# Editing a minibinder against a DUF2267 protein

The target is a DUF2267 domain-containing protein from Actinomycetota.

Target sequence: MTTTIDPTILTTDELIPMLRAWAHGYYPAEAAVELIIRHQTWLHRTDFLLDLVDAVADGWGPEGVTMPIASIDWDRVEHFLAAAPASTSEKAILRFAASLAGALVEPCLREFTGGLDDRNGSLVLDALAHRFGWHERGRAHLVTGAFVSTAVGHG

Starting binder, a 64-residue minibinder: MKSRLEIARERALEVVVRMALEHGLSPDTAFFVLRKLAPGRPTPEEYAIDEEEILAAIQEIKRN

Folding the sequences together gives this model.
């Protein structure tokens, strides 16, 4: 027997652990959920919560513990975004998360990344690192390259 | 005394988690498979998840 919760009556602080509990144990799902949580945009929108979030009071949490859980319907993201008022970068983040979670999305990586500022870029890199399991292996990546401008090298 | 629903829940956990572990998934991922197939607490009839459905979910997750 499932007891449905209206996600719009939950605070973000209540919703976050419910989303994490649902995703627990599968790196692509965890990465997608963490990206949405850390972006701090979509979880604050009533239209997102009503259309894409399902919440239950008595779900199966980690280790099978009965607890509240919430999930995002990633396969409906493109349909939702067709009507949603949002910036290009907001849409790109949600599409990136949906793609990580296994949904089909339209834009290529160049289009996803073209409008991301440094903060959102960092969030996307963190999500990929999580998807690769680097959070459990302590792996880090240093960015180096042949195209570095020399004009600021002494600064 | 356990209810019919509690017994059905325990059977679903046993079958889904056992099959996931036998196919090489970690315990945490096995519980994710359970949530994917049976979100919440279905009736005992709903816990009669087909082993083909369980295997399909396991194989989809392993492809990542």
């Amino acid at each position: 027997m499932t007891t449905t919760i209206d996600p719009t009556i939950l605070t973000t602080d209540e919703l976050i652990p419910m989303l994490r509990a649902w995703a627990h144990g599968y790196y692509p799902a965890e990465a997608a959920v963490e990206l949405i949580i850390r972006h701090q945009t979509w979880l604050h929108r009533t239209d997102f919560l009503l259309d894409l979030v399902d919440a239950v009071a008595d779900g199966w949490g980690p280790e099978g513990v009965t607890m509240p859980i919430a999930s995002i319907d990633w396969d409906r993201v493109e349909h939702f975004l067709a009507a949603a008022p949002a910036s290009t970068s907001e849409k790109a983040i949600l599409r990136f998360a949906a793609s990580l979670a296994g949904a089909l999305v339209e834009p290529c990586l160049r289009e996803f990344t073209g409008g991301l500022d440094d903060r959102n870029g960092s969030l996307v890199l963190d999500a990929l690192a999580h998807r690769f399991g680097w959070h459990e292996r302590g792996r880090a990546h240093l960015v180096t390259g042949a195209f570095v401008s020399t004009a600021v090298g002494h600064g | 005394m356990k209810s019919r629903l509690e017994i059905a829940r325990e059977r679903a956990l046993e079958v889904v988690v056992r099959m996931a572990l036998e196919h090489g998934l970690s315990p945490d991922t096995a519980f994710f498979v359970l949530r994917k197939l049976a979100p919440g607490r279905p009736t005992p009839e709903e816990y009669a998840i087909d082993e083909e459905e369980i295997l399909a979910a396991i194989q989809e997750i392993k492809r990542n």

All structures and binding outcomes here are predictions from modeled complexes, not measurements.

1. With F32L, the binder's predicted hold on the target loosened sharply. F32, in the binder's second helix, had rested against the target's W22, A23, Y26 and A29. With leucine there, the model could no longer place the binder reliably. Leucine is hydrophobic too, so the site probably needed the size or flat face of an aromatic ring. The starting design was kept.

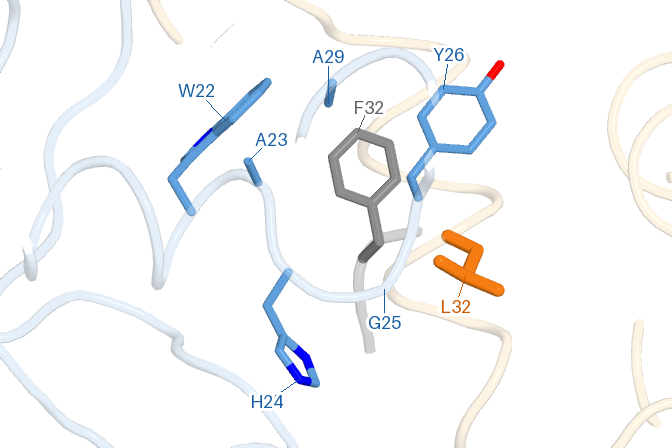
F32L beside target W22, A23, Y26 and A29, with the old side chain in gray, the new one in orange and target residues in blue. Each close-up shows one of several predicted models, with close polar atoms joined by dashes; a bond that most other predictions lack is treated as absent in the text.

2. Taken on its own, P39K appeared to favor binding in the model. The proline, in a binder loop after the second helix, had only grazed target T2. Lysine reached the target's strands, forming a salt bridge with D54 and a hydrogen bond to S71. A long, positive side chain seemed well suited to this acidic, polar spot. P39K was carried forward, making this mutant the best design so far.

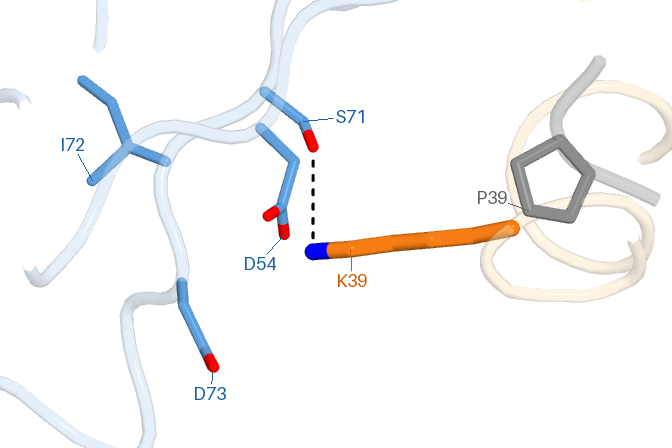
P39K with target D54, S71, I72 and D73.

3. Introducing R35Y into the binder greatly decreased its predicted affinity. From the second helix, R35 had hydrogen-bonded to the backbone of target A21, W22, H24, W60 and G61 while lying against W22, W60 and I69. The tyrosine mutant had no dependable docking arrangement. A stiff ring with one hydroxyl presumably could not replace arginine's flexible stem and fan of hydrogen-bond donors, and the edit was dropped.

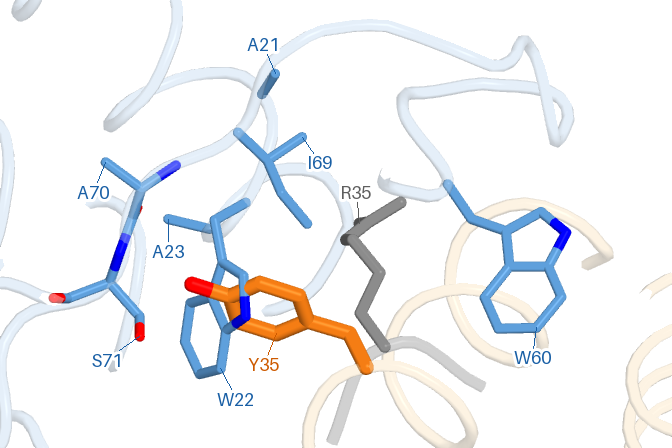
R35Y laid onto the earlier design's pose, with target A21, W22, W60 and I69.

4. For R35N+I61M, predicted affinity was diminished versus the best design so far. Asparagine kept the backbone hydrogen bond to target W60 and still touched W60 and I69, but lost the rest of arginine's network. In the binder's third helix, methionine leaned on target Y26 as isoleucine had, and binder N64 gained contact with Y26 too. The shorter reach at position 35 was the likelier cause, though the pairing left that unproven. Neither edit was kept.

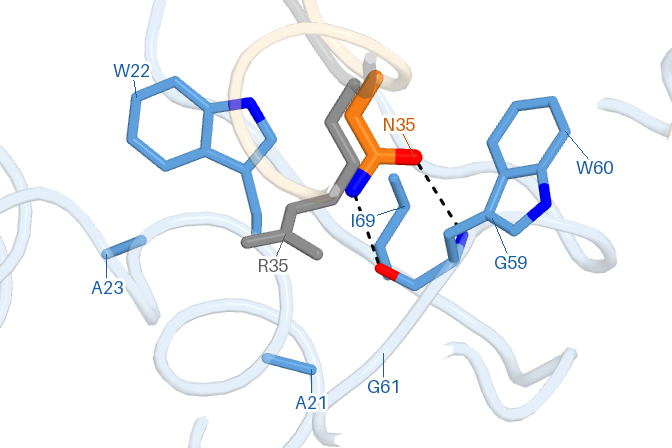
R35N with target A21, W22, W60, G61 and I69.

5. With F32A present, the binder's hold was predicted to be far looser. Alanine removed the ring that had met target W22, A23, Y26 and A29, and the modeled complex became uncertain. A methyl group could cover little of that patch. Together with the leucine result, this suggested that the site wanted a large aromatic side chain, so F32 stayed.

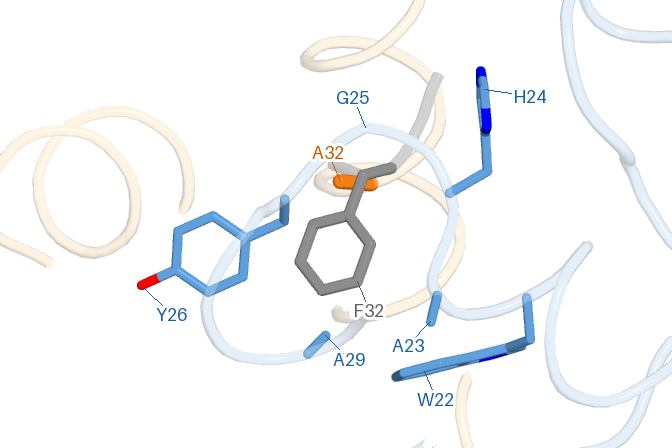
F32A laid onto the earlier design's pose, with target W22, A23, Y26 and A29.

6. R9H was expected to weaken the complex substantially. R9, in the binder's first helix, had lain against target W60 and hydrogen-bonded to the backbone of D58. Histidine kept the W60 contact but not the bond, and binder K39 also lost its bond to target S71. A short, rigid, polar ring may have fitted poorly beside the tryptophan, although these changes did not clearly account for so large a drop. The edit was discarded.

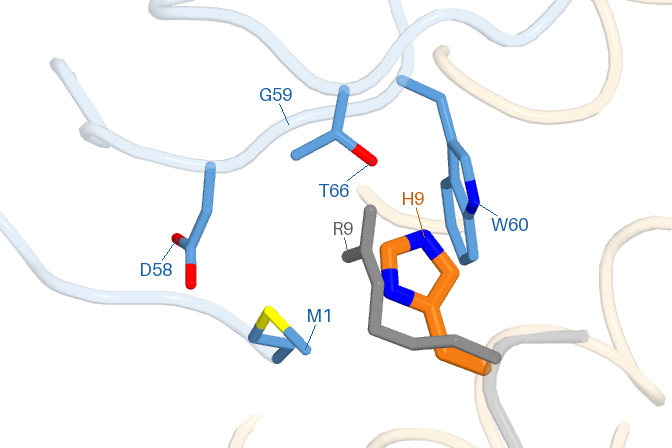
R9H with target D58, G59 and W60.

7. With F31K+P42N, the predicted hold on the target was about unchanged. F31, in the binder's second helix, had covered target E63 and G64, whereas lysine only brushed G61, E63 and G64. In the binder's loop, position 42 went from skimming target T2 to resting against M1. A loss at one site may have been offset at the other, but this mutant alone could not show that. The best design so far stayed as it was.

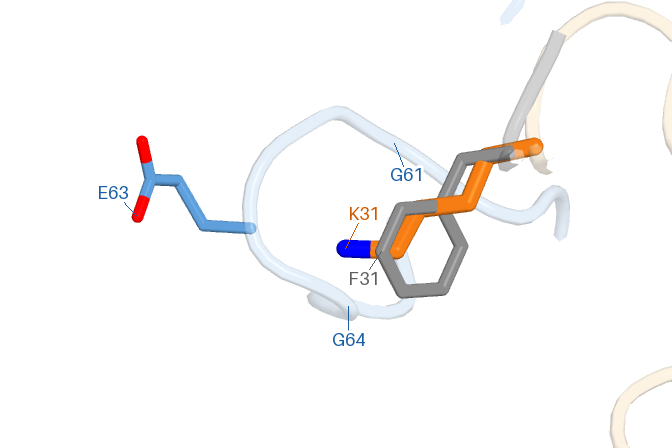
F31K with target G61, E63 and G64.

8. Taken on its own, F31S appeared to disfavor binding in the model. Serine made only glancing contact with target G61, P62 and E63, in place of the ring's broader contact with E63 and G64. Glycine leaves the backbone exposed, so a flat ring can lie close against it, and a small polar side chain probably left that surface uncovered. The edit was not kept.

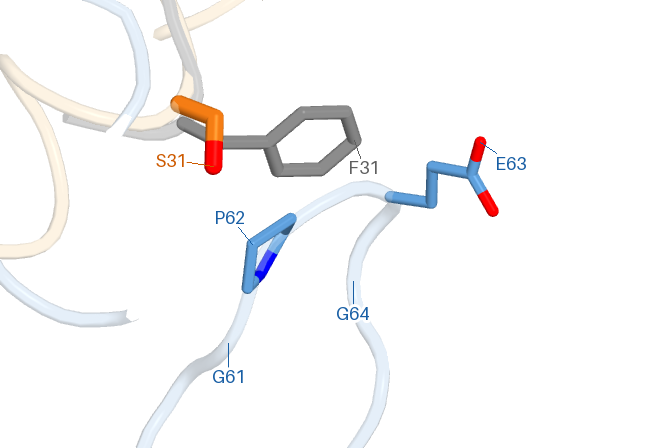
F31S with target G61, P62, E63 and G64.

9. Introducing L13I+F32L decreased the predicted affinity by a wide margin. L13, in the binder's first helix, had been only lightly in touch with target W60 and G64, while F32 had occupied the patch around target W22 and Y26. No trustworthy arrangement emerged for the mutant. F32L had already done this alone, so the result said little about isoleucine except that it offered no rescue. Both edits were dropped.

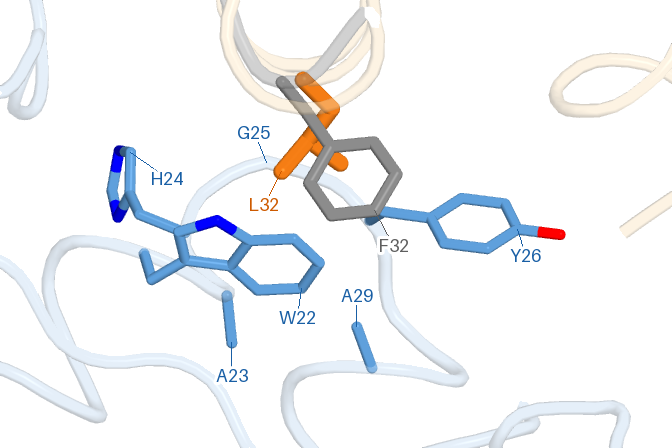
F32L laid onto the earlier design's pose, with target W22, A23, Y26 and A29.

10. For F31K alone, predicted affinity fell far below that of the best design so far. The ring's contact with target E63 and G64 was gone, and the binder's position became uncertain. A positive charge near a glutamate might look attractive, but it apparently could not substitute for the ring. The contrast with mutant 7 suggested that P42N had compensated there, though its contact with target M1 was a thin explanation. F31 was retained.

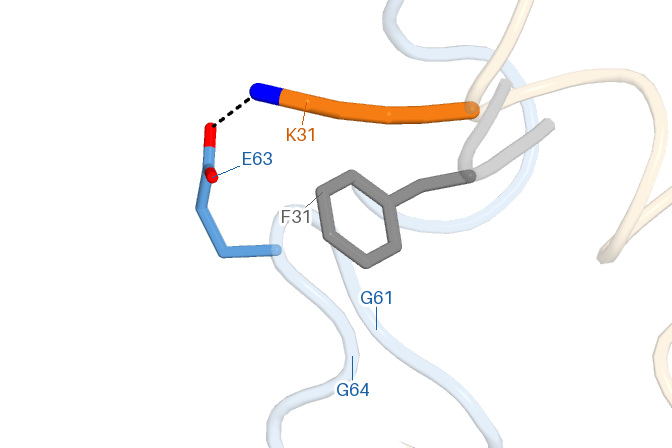
F31K with target G61, E63 and G64.

11. With R35L in place, the hold was predicted to loosen greatly, and the model found no convincing way to dock the binder. Leucine could offer a hydrophobic surface to target W22, W60 and I69, but its side chain could not hydrogen-bond to the surrounding backbone. Like the tyrosine and asparagine results, this pointed to a need for both reach and hydrogen-bond donors. The edit was rejected.

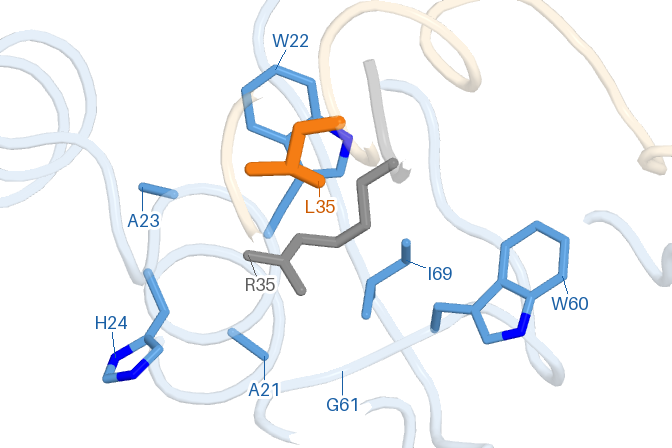
R35L laid onto the earlier design's pose, with target A21, W22, H24, W60, G61 and I69.

12. F31G was expected to weaken the complex. Glycine made no lasting contact with the target, giving up E63 and G64, and binder R35 lost its hydrogen bond to the backbone of target G61. The ring may therefore have helped to steady the nearby arginine, and glycine also tends to destabilize helices. This edit was dropped too.

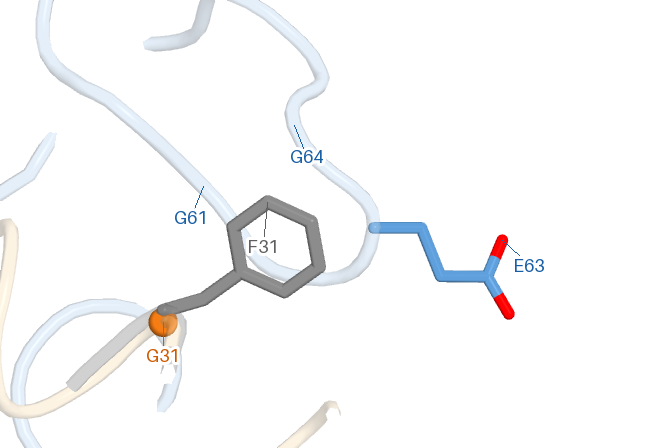
F31G with target G61, E63 and G64.

13. With L13K+F32Y, the predicted hold tightened. Lysine settled against target W60, which leucine had scarcely reached. Tyrosine preserved phenylalanine's contacts with target W22, A23, Y26 and A29. Lysine's long stem can lie along a tryptophan ring, and tyrosine kept the aromatic face that leucine and alanine lacked, but neither edit could be credited separately. Both joined P39K in the new best design so far.

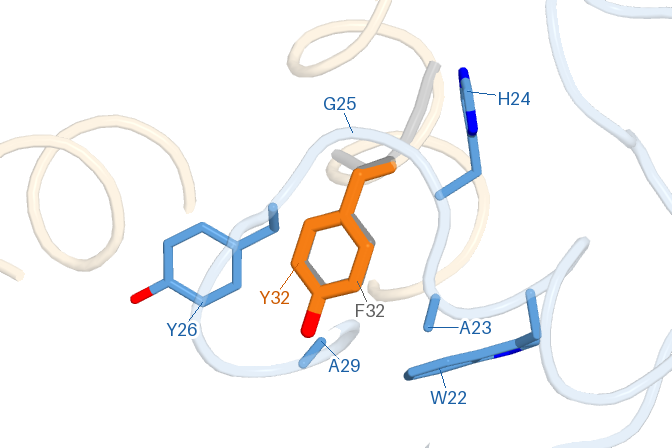
F32Y with target W22, A23, Y26 and A29.

14. Taken together, F31L+L34Y appeared to disfavor binding in the model. Leucine still met target E63 and G64, and tyrosine at 34, also in the second helix, still met W60. Binder K39 gained closer contact with target S71, but binder R9, A38 and Y47 all lost contact with W60. The bulkier tyrosine may have crowded its neighbors off the tryptophan, though losing the ring at 31 could also have contributed. Neither edit was kept.

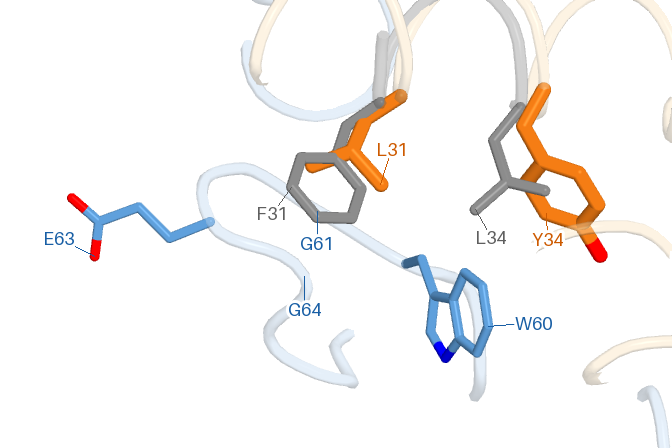
F31L+L34Y with target W60, G61, E63 and G64.

15. Introducing L34K+I61L sharply decreased the predicted affinity. Lysine still touched target W60 and leucine still touched target Y26, but binder A38 lost its contact with W60. So modest a change did not explain the size of the drop. One possibility was that a charge fitted badly among the binder side chains surrounding W60, but I61L could not be ruled out. Both were discarded.

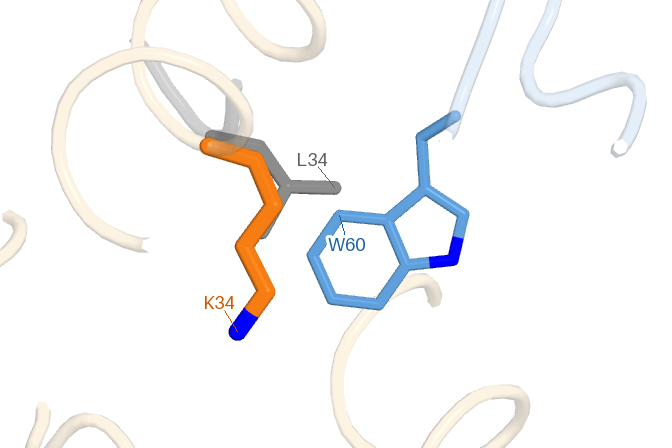
L34K with target W60.

16. For P42Q, predicted affinity improved over the best design so far. Glutamine only grazed target T2, just as proline had. The new contact appeared elsewhere, as a hydrogen bond from binder K13 to the backbone of target G64. Replacing a rigid proline may have let the binder settle differently, but the local contacts did not explain the gain. P42Q was carried forward.

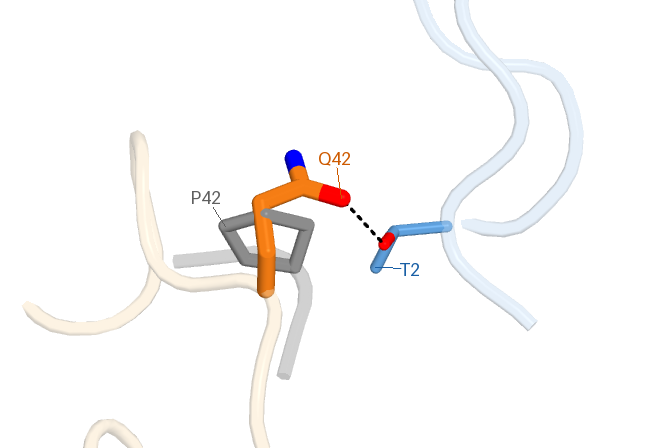
P42Q with target T2.

17. With R9L+K13R present, the binder's hold was predicted to stay about the same. Leucine kept contact with target W60 but gave up the hydrogen bond to the D58 backbone. Arginine at 13 kept the W60 contact and the bond to target G64, and also lay against G64. The D58 bond thus seemed dispensable in this pairing, either because arginine made up for it or because leucine suited W60 better than histidine had. The pair was not adopted.

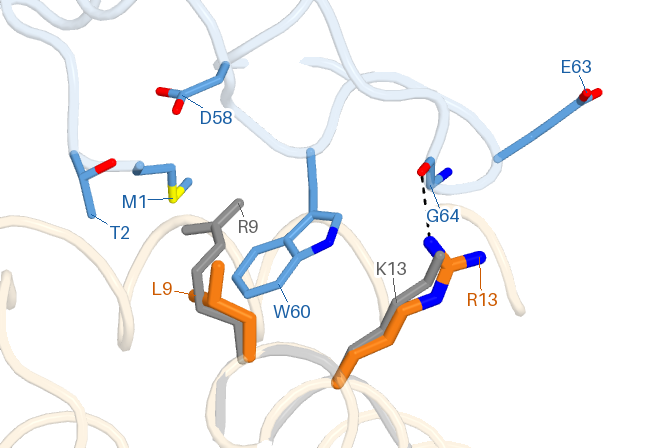
R9L+K13R with target D58, W60, E63 and G64.

18. R35P was expected to weaken the complex severely. Proline retained contact with target W22 but none of arginine's hydrogen bonds. Binder Y32 lost target W22 and picked up H24, while binder D28 and K39 lost their bonds to target H24 and S71. Besides lacking donors, proline probably distorted the second helix, which would account for the wider disruption. The edit was dropped.

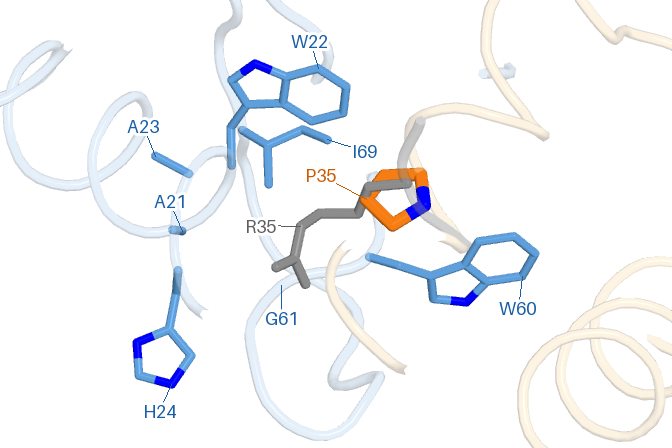
R35P with target A21, W22, H24, W60, G61 and I69.

The best design overall was mutant 16, carrying L13K+F32Y+P39K+P42Q. It was predicted to bind far better than the starting design, with a confidently modeled interface.

Final binder: MKSRLEIARERAKEVVVRMALEHGLSPDTAFYVLRKLAKGRQTPEEYAIDEEEILAAIQEIKRN

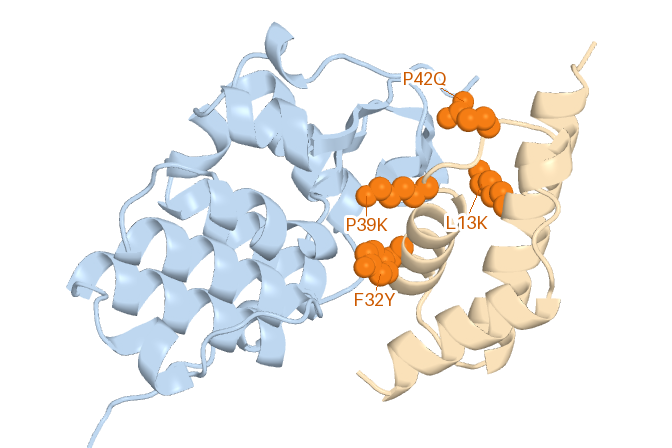
The whole final complex, with the target in pale blue, the binder in pale orange and the side chains that differ from the start as orange spheres.

Against this target, the predictions favored an interface built on the binder's second helix. Position 35 called for arginine, whose length and donors linked the target backbone around W22 to that around W60. Position 32 called for an aromatic ring, phenylalanine or tyrosine, against target W22, A23, Y26 and A29. Position 31 did best with phenylalanine over target E63 and G64.

Around target W60, the favored arrangement combined binder L34, A38 and Y47 with long side chains from the first helix: arginine at 9 and lysine at 13, or leucine and arginine as a pair. The predictions also favored lysine at 39, facing target D54 and S71, and glutamine over proline at 42, for less clear reasons. Binder D28, T29, I61 and N64 completed the interface at target H24, G25, Y26 and R131 respectively, but none was tested alone.

The predictions argued against replacing R35, removing the ring at 31 or 32, and putting histidine at 9. They also cautioned against a bulky or charged residue at 34, although that evidence came only from paired edits.